# Designing a minibinder for a Trichostrongylus colubriformis Kelch repeat protein

The target is a Kelch repeat protein from Trichostrongylus colubriformis, possibly a single domain of it.

Target sequence: MRFDDSNTSFHMKMDSILPYDVEGQCCALHNGYIYIIGGYDGISVTDTIVRYSISDKSSEVLPTRLSTARENHVCEVIFDRYVVVMAGWDGRQALDSVEIFKIIEESPYLIPTGIELSLCQSRNRPASVSIDL

Starting binder: SKEEIIKSLFEDLKEIVEKLASDEVKFIEEEDGKITAVGTKEFLRFILLLLKYYGDADGNGPETFNVPVYPLPNSDFIRVIIEVE

Structure prediction before any mutation:
């Protein structure tokens, strides 16, 4: 059995969801909401997080921001209660940092956990992983 | 080195387990360049996500992690071993 990368199921046009154009963002789905994190807005790499309600078809820019602006990073919901944001590019260099947020039901919806990890050195390409079931 | 990669990964996983995911992992340990854990499938999913970006990014050393997975009978927990090939 292989585990799916949850990001492959969210290929949506961002210009129909967001109040601004953005590319290189990552998306994480939780309980009918899509968290759209970082990216490049045509001017700069951003630290912005947007929460999109699928049912209401509406979005809200969160008060919570990334500690480091990023594009081409990855993010995913883990343990059904945290968003992990990893790696990427800040406009000057590849990033080796990880940020983890707790998902809560009221504003600001994402709370930094304060756990900061460093992936070894900056990543130019992913490692290969084999699983044996 | 392979051992240094595994030790660094173990320290990161241990912190996450202790602070965020104590209900997802029954135990995690490192010995002789291998990490052994008993955890949920969600913990395995997190491991696989993290491993994509862990290790030698320049490609000069081992780039492959082996992650044997052994189901435990009548349990939602699985045994996971992490090693560098």
């Amino acid at each position: 059995m292989r585990f799916d990368d949850s990001n492959t199921s969210f290929h949506m046009k961002m210009d129909s969801i967001l109040p601004y154009d953005v590319e290189g963002q990552c998306c994480a789905l939780h309980n009918g909401y899509i968290y759209i994190i970082g990216g490049y807005d045509g001017i700069s790499v951003t630290d912005t997080i947007v929460r999109y309600s699928i049912s209401d078809k509406s979005s809200e820019v969160l008060p919570t921001r990334l500690s480091t602006a990023r594009e081409n990073h990855v993010c995913e919901v883990i343990f059904d209660r945290y968003v992990v944001v990893m790696a990427g590019w800040d406009g000057r260099q590849a990033l080796d940092s990880v940020e983890i947020f707790k998902i809560i039901e009221e504003s600001p919806y994402l709370i930094p956990t304060g756990i900061e990890l460093s992936l070894c050195q900056s990543r130019n390409r992913p490692a290969s992983v084999s699983i044996d079931l | 080195s392979k051992e240094e990669i595994i030790k660094s990964l173990f320290e990161d996983l241990k912190e996450i387990v202790e602070k965020l995911a104590s209900d997802e992992v029954k135990f995690i340990e490192e010995e002789d360049g291998k990490i052994t854990a008993v955890g949920t499938k969600e913990f395995l999913r997190f491991i696989l996500l993290l491993l994509k970006y862990y290790g030698d990014a320049d490609g000069n050393g081992p780039e492959t992690f082996n992650v044997p997975v052994y189901p435990l009978p009548n349990s939602d927990f699985i045994r996971v071993i992490i090693e560098v090939e």

Every structure and binding outcome here is computed rather than measured.

## The binder's first two helices

Is the binder with Ser8→Asn + Leu48→Arg predicted to hold the target more tightly or more loosely than the starting design? More tightly. Ser8, in helix 1, grazes the target's Cys120, and Leu48, in helix 2, rests against its Ile131. The binder shifts and neither replacement keeps a steady partner, so the contacts don't explain the gain. Both changes enter the parent sequence, on which the next step builds.

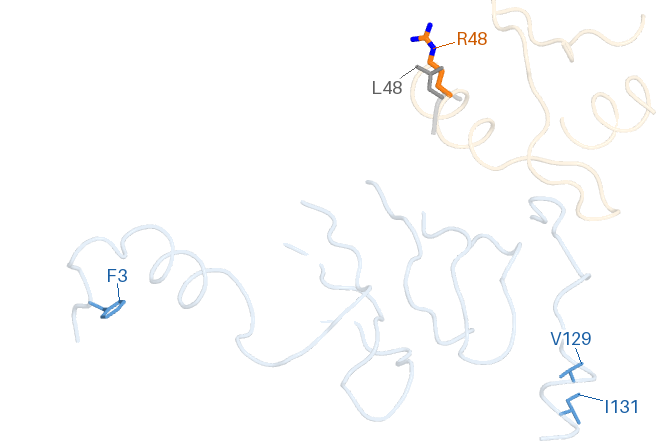
Leu48→Arg near the target's Phe3, Val129 and Ile131, with the old side chain gray, the new one orange and target residues blue. Throughout, dashed lines are the polar contacts of just the one model drawn; only those that persist from model to model count as bonds in the text.

Suppose Glu42→Tyr + Tyr53→Phe are introduced in helix 2. Is binding predicted to drop? Yes, steeply. The binder takes a different pose. Tyr42 still meets the target's Phe79 and adds Asp80, while position 53 leaves the target's Val74 and Met86 for Ala87 and Gln121 through Arg123, keeping Leu119. Either change could be responsible, and the parent sequence stands.

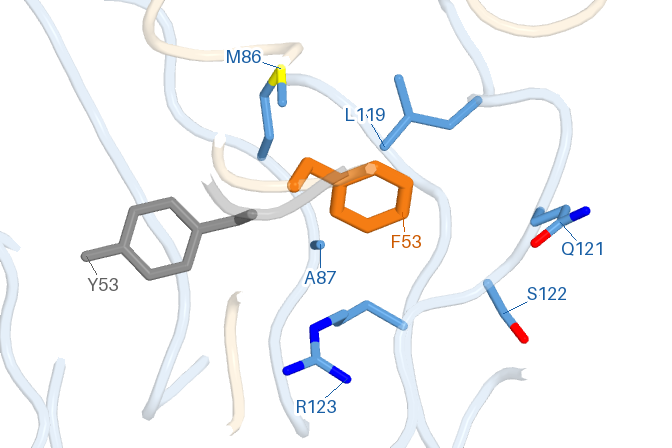
Tyr53→Phe with the target's Met86, Ala87, Leu119 and Arg123, the old binder overlaid on the new pose.

Weaker or stronger in the model: the binder with Asp12→Leu + Gly55→Asp? Weaker. Leu12, in helix 1, touches the target's Leu117 just as aspartate does. In the loop after helix 2, Gly55 makes a backbone hydrogen bond with the target's Leu119, which Asp55 loses as the binder shifts. Glycine's flexibility may permit that bond, though this step cannot separate the changes.

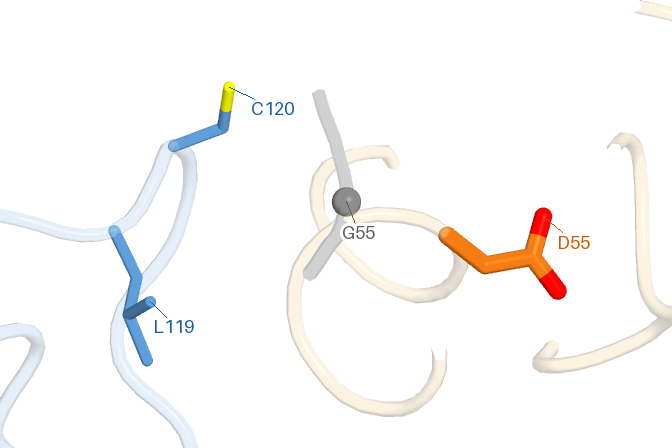
Gly55→Asp near the target's Leu119 and Cys120.

In the model, does Asp23→Pro + Glu42→Asp tighten or loosen the complex? It loosens it greatly. Asp23, in helix 1, forms a salt bridge with the target's Arg81, which proline only brushes. The shorter Asp42 still reaches the target's Phe79, but the binder moves and its Leu20 loses backbone hydrogen bonds to the target's Arg81 and Tyr82. Lost charge, a distorted helix or shorter reach could each contribute.

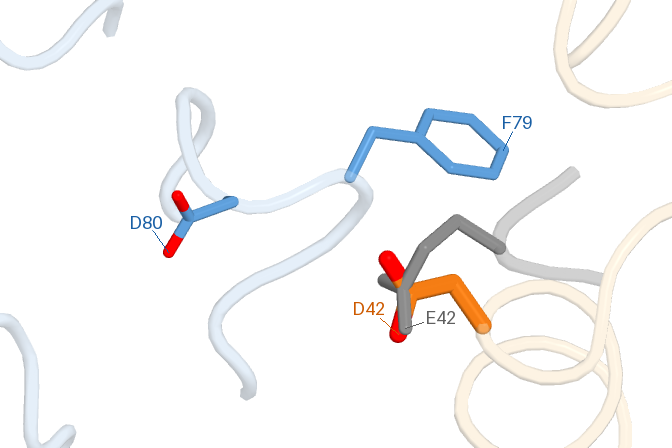
Glu42→Asp beside the target's Phe79 and Asp80.

## Around the target's Glu76 and Ile115

Does Arg45→Ala + Asp56→Asn weaken predicted binding? Yes, severely. From helix 2, Arg45 makes a salt bridge with the target's Glu76 and a hydrogen bond to its Val77 backbone. Alanine can do neither. Loop residue 56 gives up only a faint touch on the target's Cys120, so the arginine is the likelier loss, although it is not tested alone.

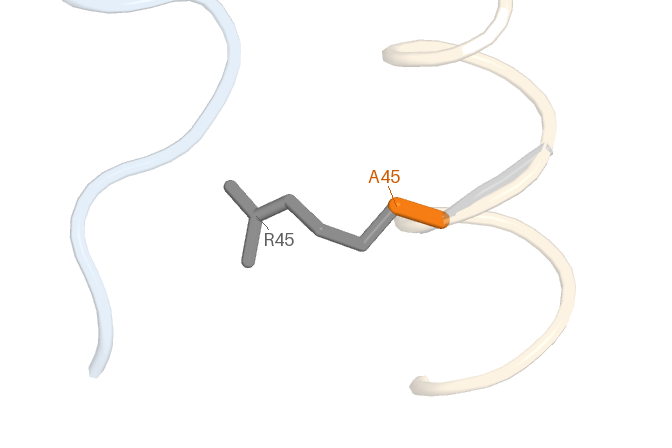
Arg45→Ala, the old binder overlaid on the new pose, with no target residue close enough to draw.

Relative to the parent sequence, is Ile16→Asp + Gly59→Thr expected to bind more tightly or more loosely? More loosely. Ile16, in helix 1, lies against the target's Leu117. Aspartate touches both Leu117 and Ile115, plausibly an uncomfortable place for a charge. In the loop, Thr59 gains only a glancing contact with the target's Arg123, and the pose moves.

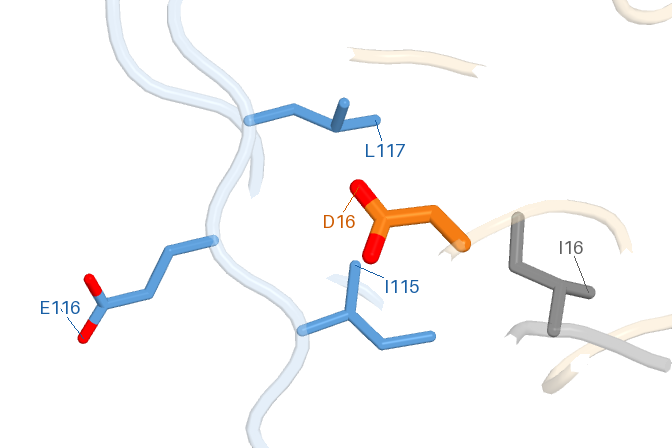
Ile16→Asp beside the target's Ile115, Glu116 and Leu117.

Assume Lys19→Ala + Phe46→Leu are made. Is binding predicted to fall? No, it stays about level. Ala19, in helix 1, keeps lysine's contact with the target's Ile115. Leu46, in helix 2, keeps the target's Ile78 but lets go of Phe79, which the binder's Leu20 picks up in a shifted pose. Smaller side chains seem tolerable here, but the pair is not carried forward.

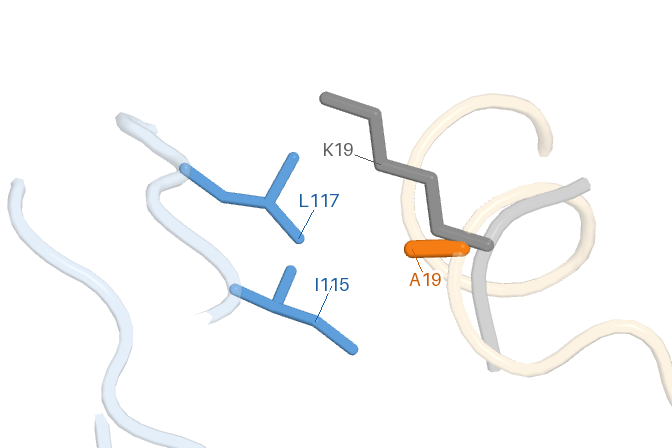
Lys19→Ala near the target's Ile115 and Leu117, the old binder overlaid on the new pose.

Is the binder with Ala21→Gly + Leu49→Ile predicted to be weaker or stronger? Much weaker. Glycine removes the methyl group that helix 1 sets against the target's Phe79. Ile49, in helix 2, retains leucine's contacts with the target's Glu76 and Met86, though the binder shifts. Both replacements are less suited to helices, so either may unsettle the fit.

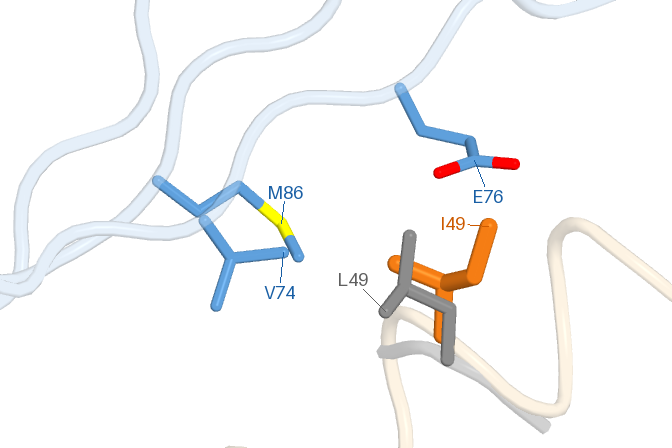
Leu49→Ile with the target's Val74, Glu76 and Met86, the old binder overlaid on the new pose.

## Helix 2 and the loop beyond it

Does Glu42→Arg + Tyr53→Leu tighten or loosen the modelled complex? It loosens it sharply. Arg42 reverses the charge while staying on the target's Phe79. Leu53 keeps the target's Val74 and Met86 but trades Leu119 for Ala87 and Arg123 as the pose shifts. With the same positions again changed together, their effects remain entangled.

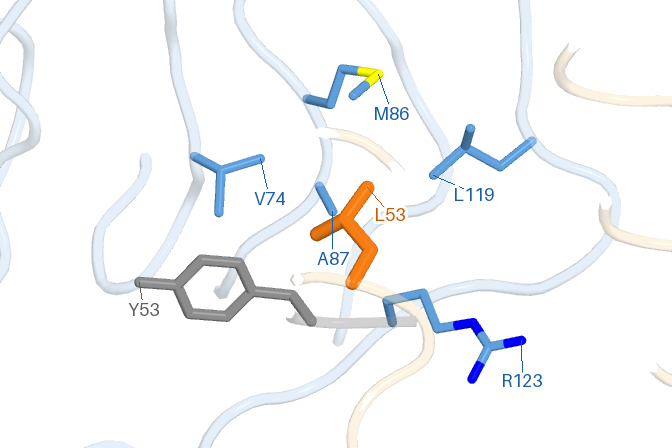
Tyr53→Leu among the target's Val74, Met86, Ala87, Leu119 and Arg123, the old binder overlaid on the new pose.

Does Gly61→Glu weaken computed binding? No, it looks about the same. The pose moves, but neither residue at this loop position has a lasting target contact, which probably explains the indifference. The parent sequence keeps glycine.

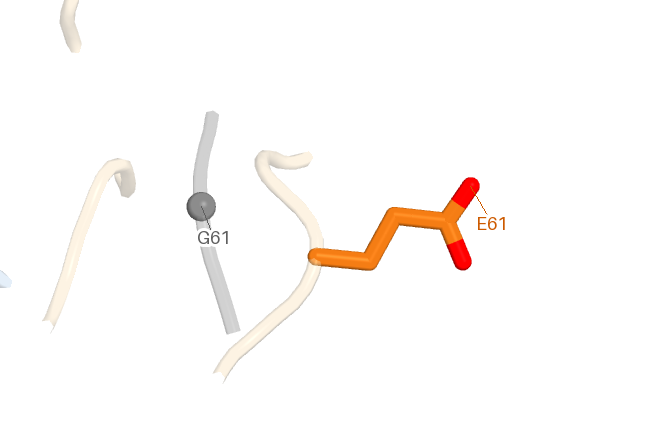
Gly61→Glu, with no target residue close enough to draw.

Is Glu42→Met alone predicted to make a tighter or a looser binder? A far looser one. Methionine touches the target's Phe79 and Asp80, yet the binder shifts and its Leu20 loses the backbone bonds to the target's Arg81 and Tyr82. This step isolates position 42. Since tyrosine, aspartate and arginine also appear in poor variants, glutamate's combination of length and negative charge may be what matters.

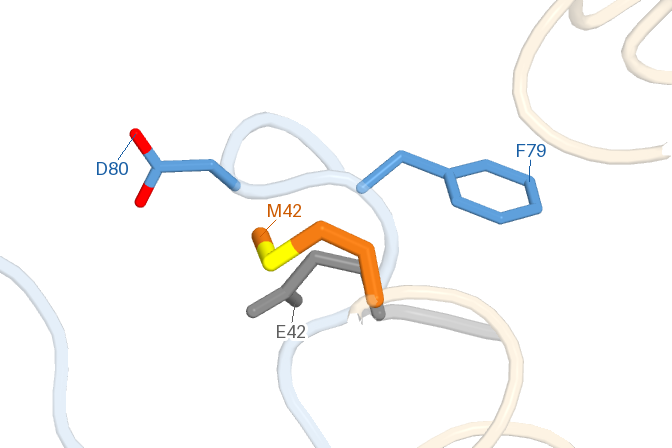
Glu42→Met beside the target's Phe79 and Asp80, the old binder overlaid on the new pose.

## Helix 1 and the end of helix 2

Suppose Asp12→Asn is introduced. Is binding predicted to drop? No, it is predicted to rise. Asparagine keeps the contact with the target's Leu117, and the binder's Glu15 now meets the target's Ile115. Removing a charge beside a hydrophobic residue may help. Leucine also removes it, but its effect cannot be separated from that of Gly55→Asp. Asn12 joins the parent sequence.

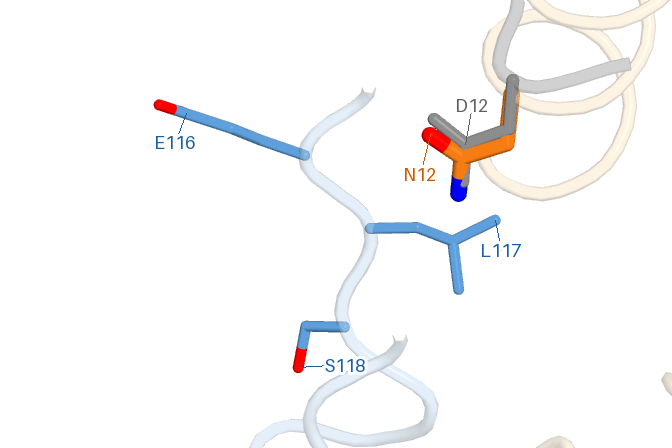
Asp12→Asn beside the target's Glu116, Leu117 and Ser118.

Weaker or stronger by prediction: the binder with Tyr54→Glu? Far weaker. Just past helix 2, Tyr54 leans on the target's Leu119. Glutamate keeps that contact and adds a hydrogen bond to the target's Cys120 backbone, but the binder shifts and its Tyr53 and Gly55 both lose hold of Leu119. The ring may support its neighbours in a way the new bond cannot replace.

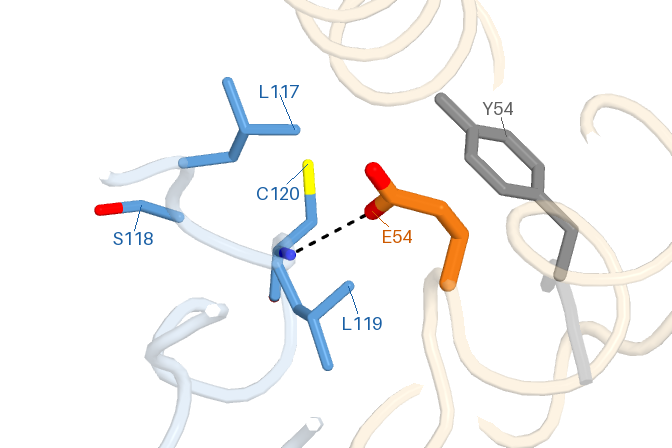
Tyr54→Glu beside the target's Leu117, Ser118, Leu119 and Cys120.

In the model, does Leu20→Glu tighten or loosen the complex? It loosens it greatly. Leu20, in helix 1, nestles among the target's Tyr82, Ile100, Thr113 and Ile115. Glutamate adds a hydrogen bond to Tyr82 but loses Ile100 and the backbone bond to the target's Arg81. Burying a charge in this largely hydrophobic pocket probably costs more than the added bond returns.

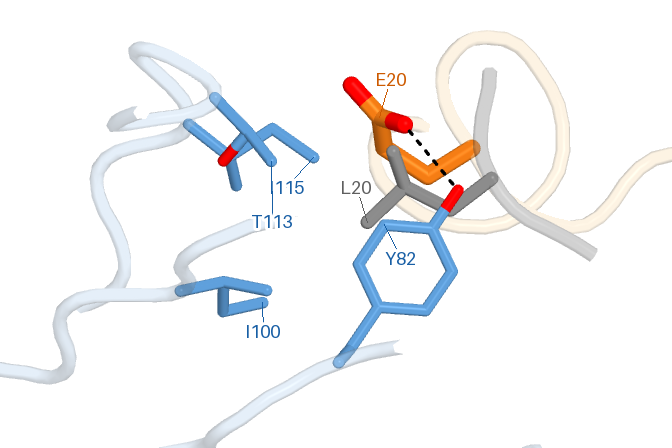
Leu20→Glu among the target's Tyr82, Ile100, Thr113 and Ile115.

Does Tyr53→Met weaken predicted binding? Yes, by a wide margin. Methionine keeps the target's Met86 and Leu119 but misses Val74, and the shifted binder loses the backbone bond between its Gly55 and Leu119. Phenylalanine and leucine also belong to much weaker variants, suggesting that this site wants tyrosine's ring and hydroxyl together.

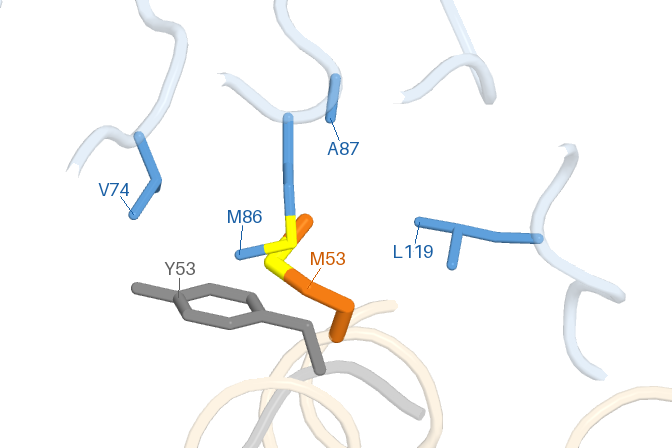
Tyr53→Met with the target's Val74, Met86, Ala87 and Leu119.

Relative to the parent sequence, is Glu15→Leu + Pro68→Glu expected to bind more tightly or more loosely? More loosely. Glu15, in helix 1, rests on the target's Ile115, whereas leucine only skims Ile115 and Leu117. Loop position 68 has no steady partner either way, though proline may stiffen the loop. The binder's Tyr53 also loses the target's Leu119, and neither change can be singled out.

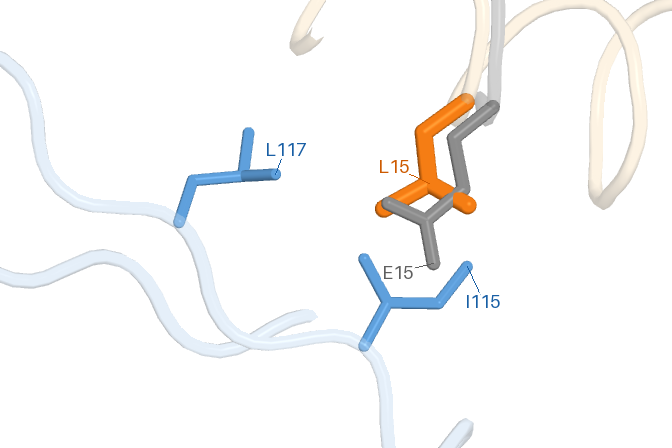
Glu15→Leu near the target's Ile115 and Leu117.

## What this target wants from a binder

The best design carries Ser8→Asn + Asp12→Asn + Leu48→Arg. It is predicted to bind better than the starting design, with a confidently modelled interface.

Final binder: SKEEIIKNLFENLKEIVEKLASDEVKFIEEEDGKITAVGTKEFLRFIRLLLKYYGDADGNGPETFNVPVYPLPNSDFIRVIIEVE

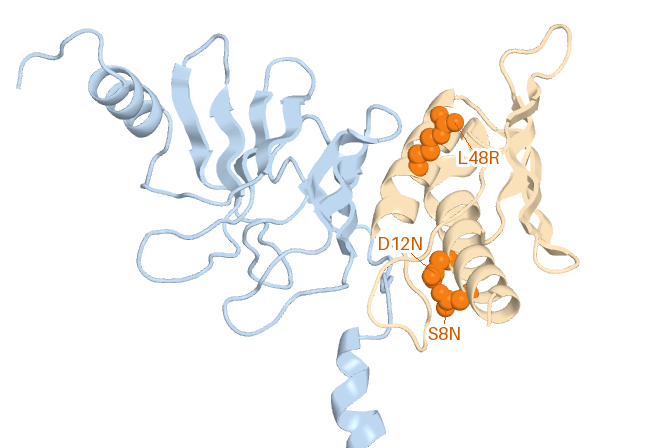
The final complex, with the target pale blue, the binder pale orange and side chains that differ from the start as orange spheres.

The predictions favor hydrophobic Leu20 in the pocket around the target's Tyr82 and Ile100, Tyr53 spanning its Val74, Met86 and Leu119, and aromatic Tyr54 against Leu119. They also favor Glu42, which in the final design touches the target's Phe79 and hydrogen-bonds to its backbone, and neutral Asn12 over aspartate beside the target's Leu117.

On the less direct evidence of paired changes, they favor keeping charged Arg45 and Asp23 opposite the target's Glu76 and Arg81, flexible Gly55 at its Leu119, and nonpolar Ile16, Ala21 and Leu49 on the helices. Positions 19, 46 and 61 appear more forgiving.

The predictions argue against putting acids in place of the binder's hydrophobic anchors, or replacing Glu42 or Tyr53 with residues that merely touch the same surface. An added contact is no assurance of tighter predicted binding when existing ones are lost.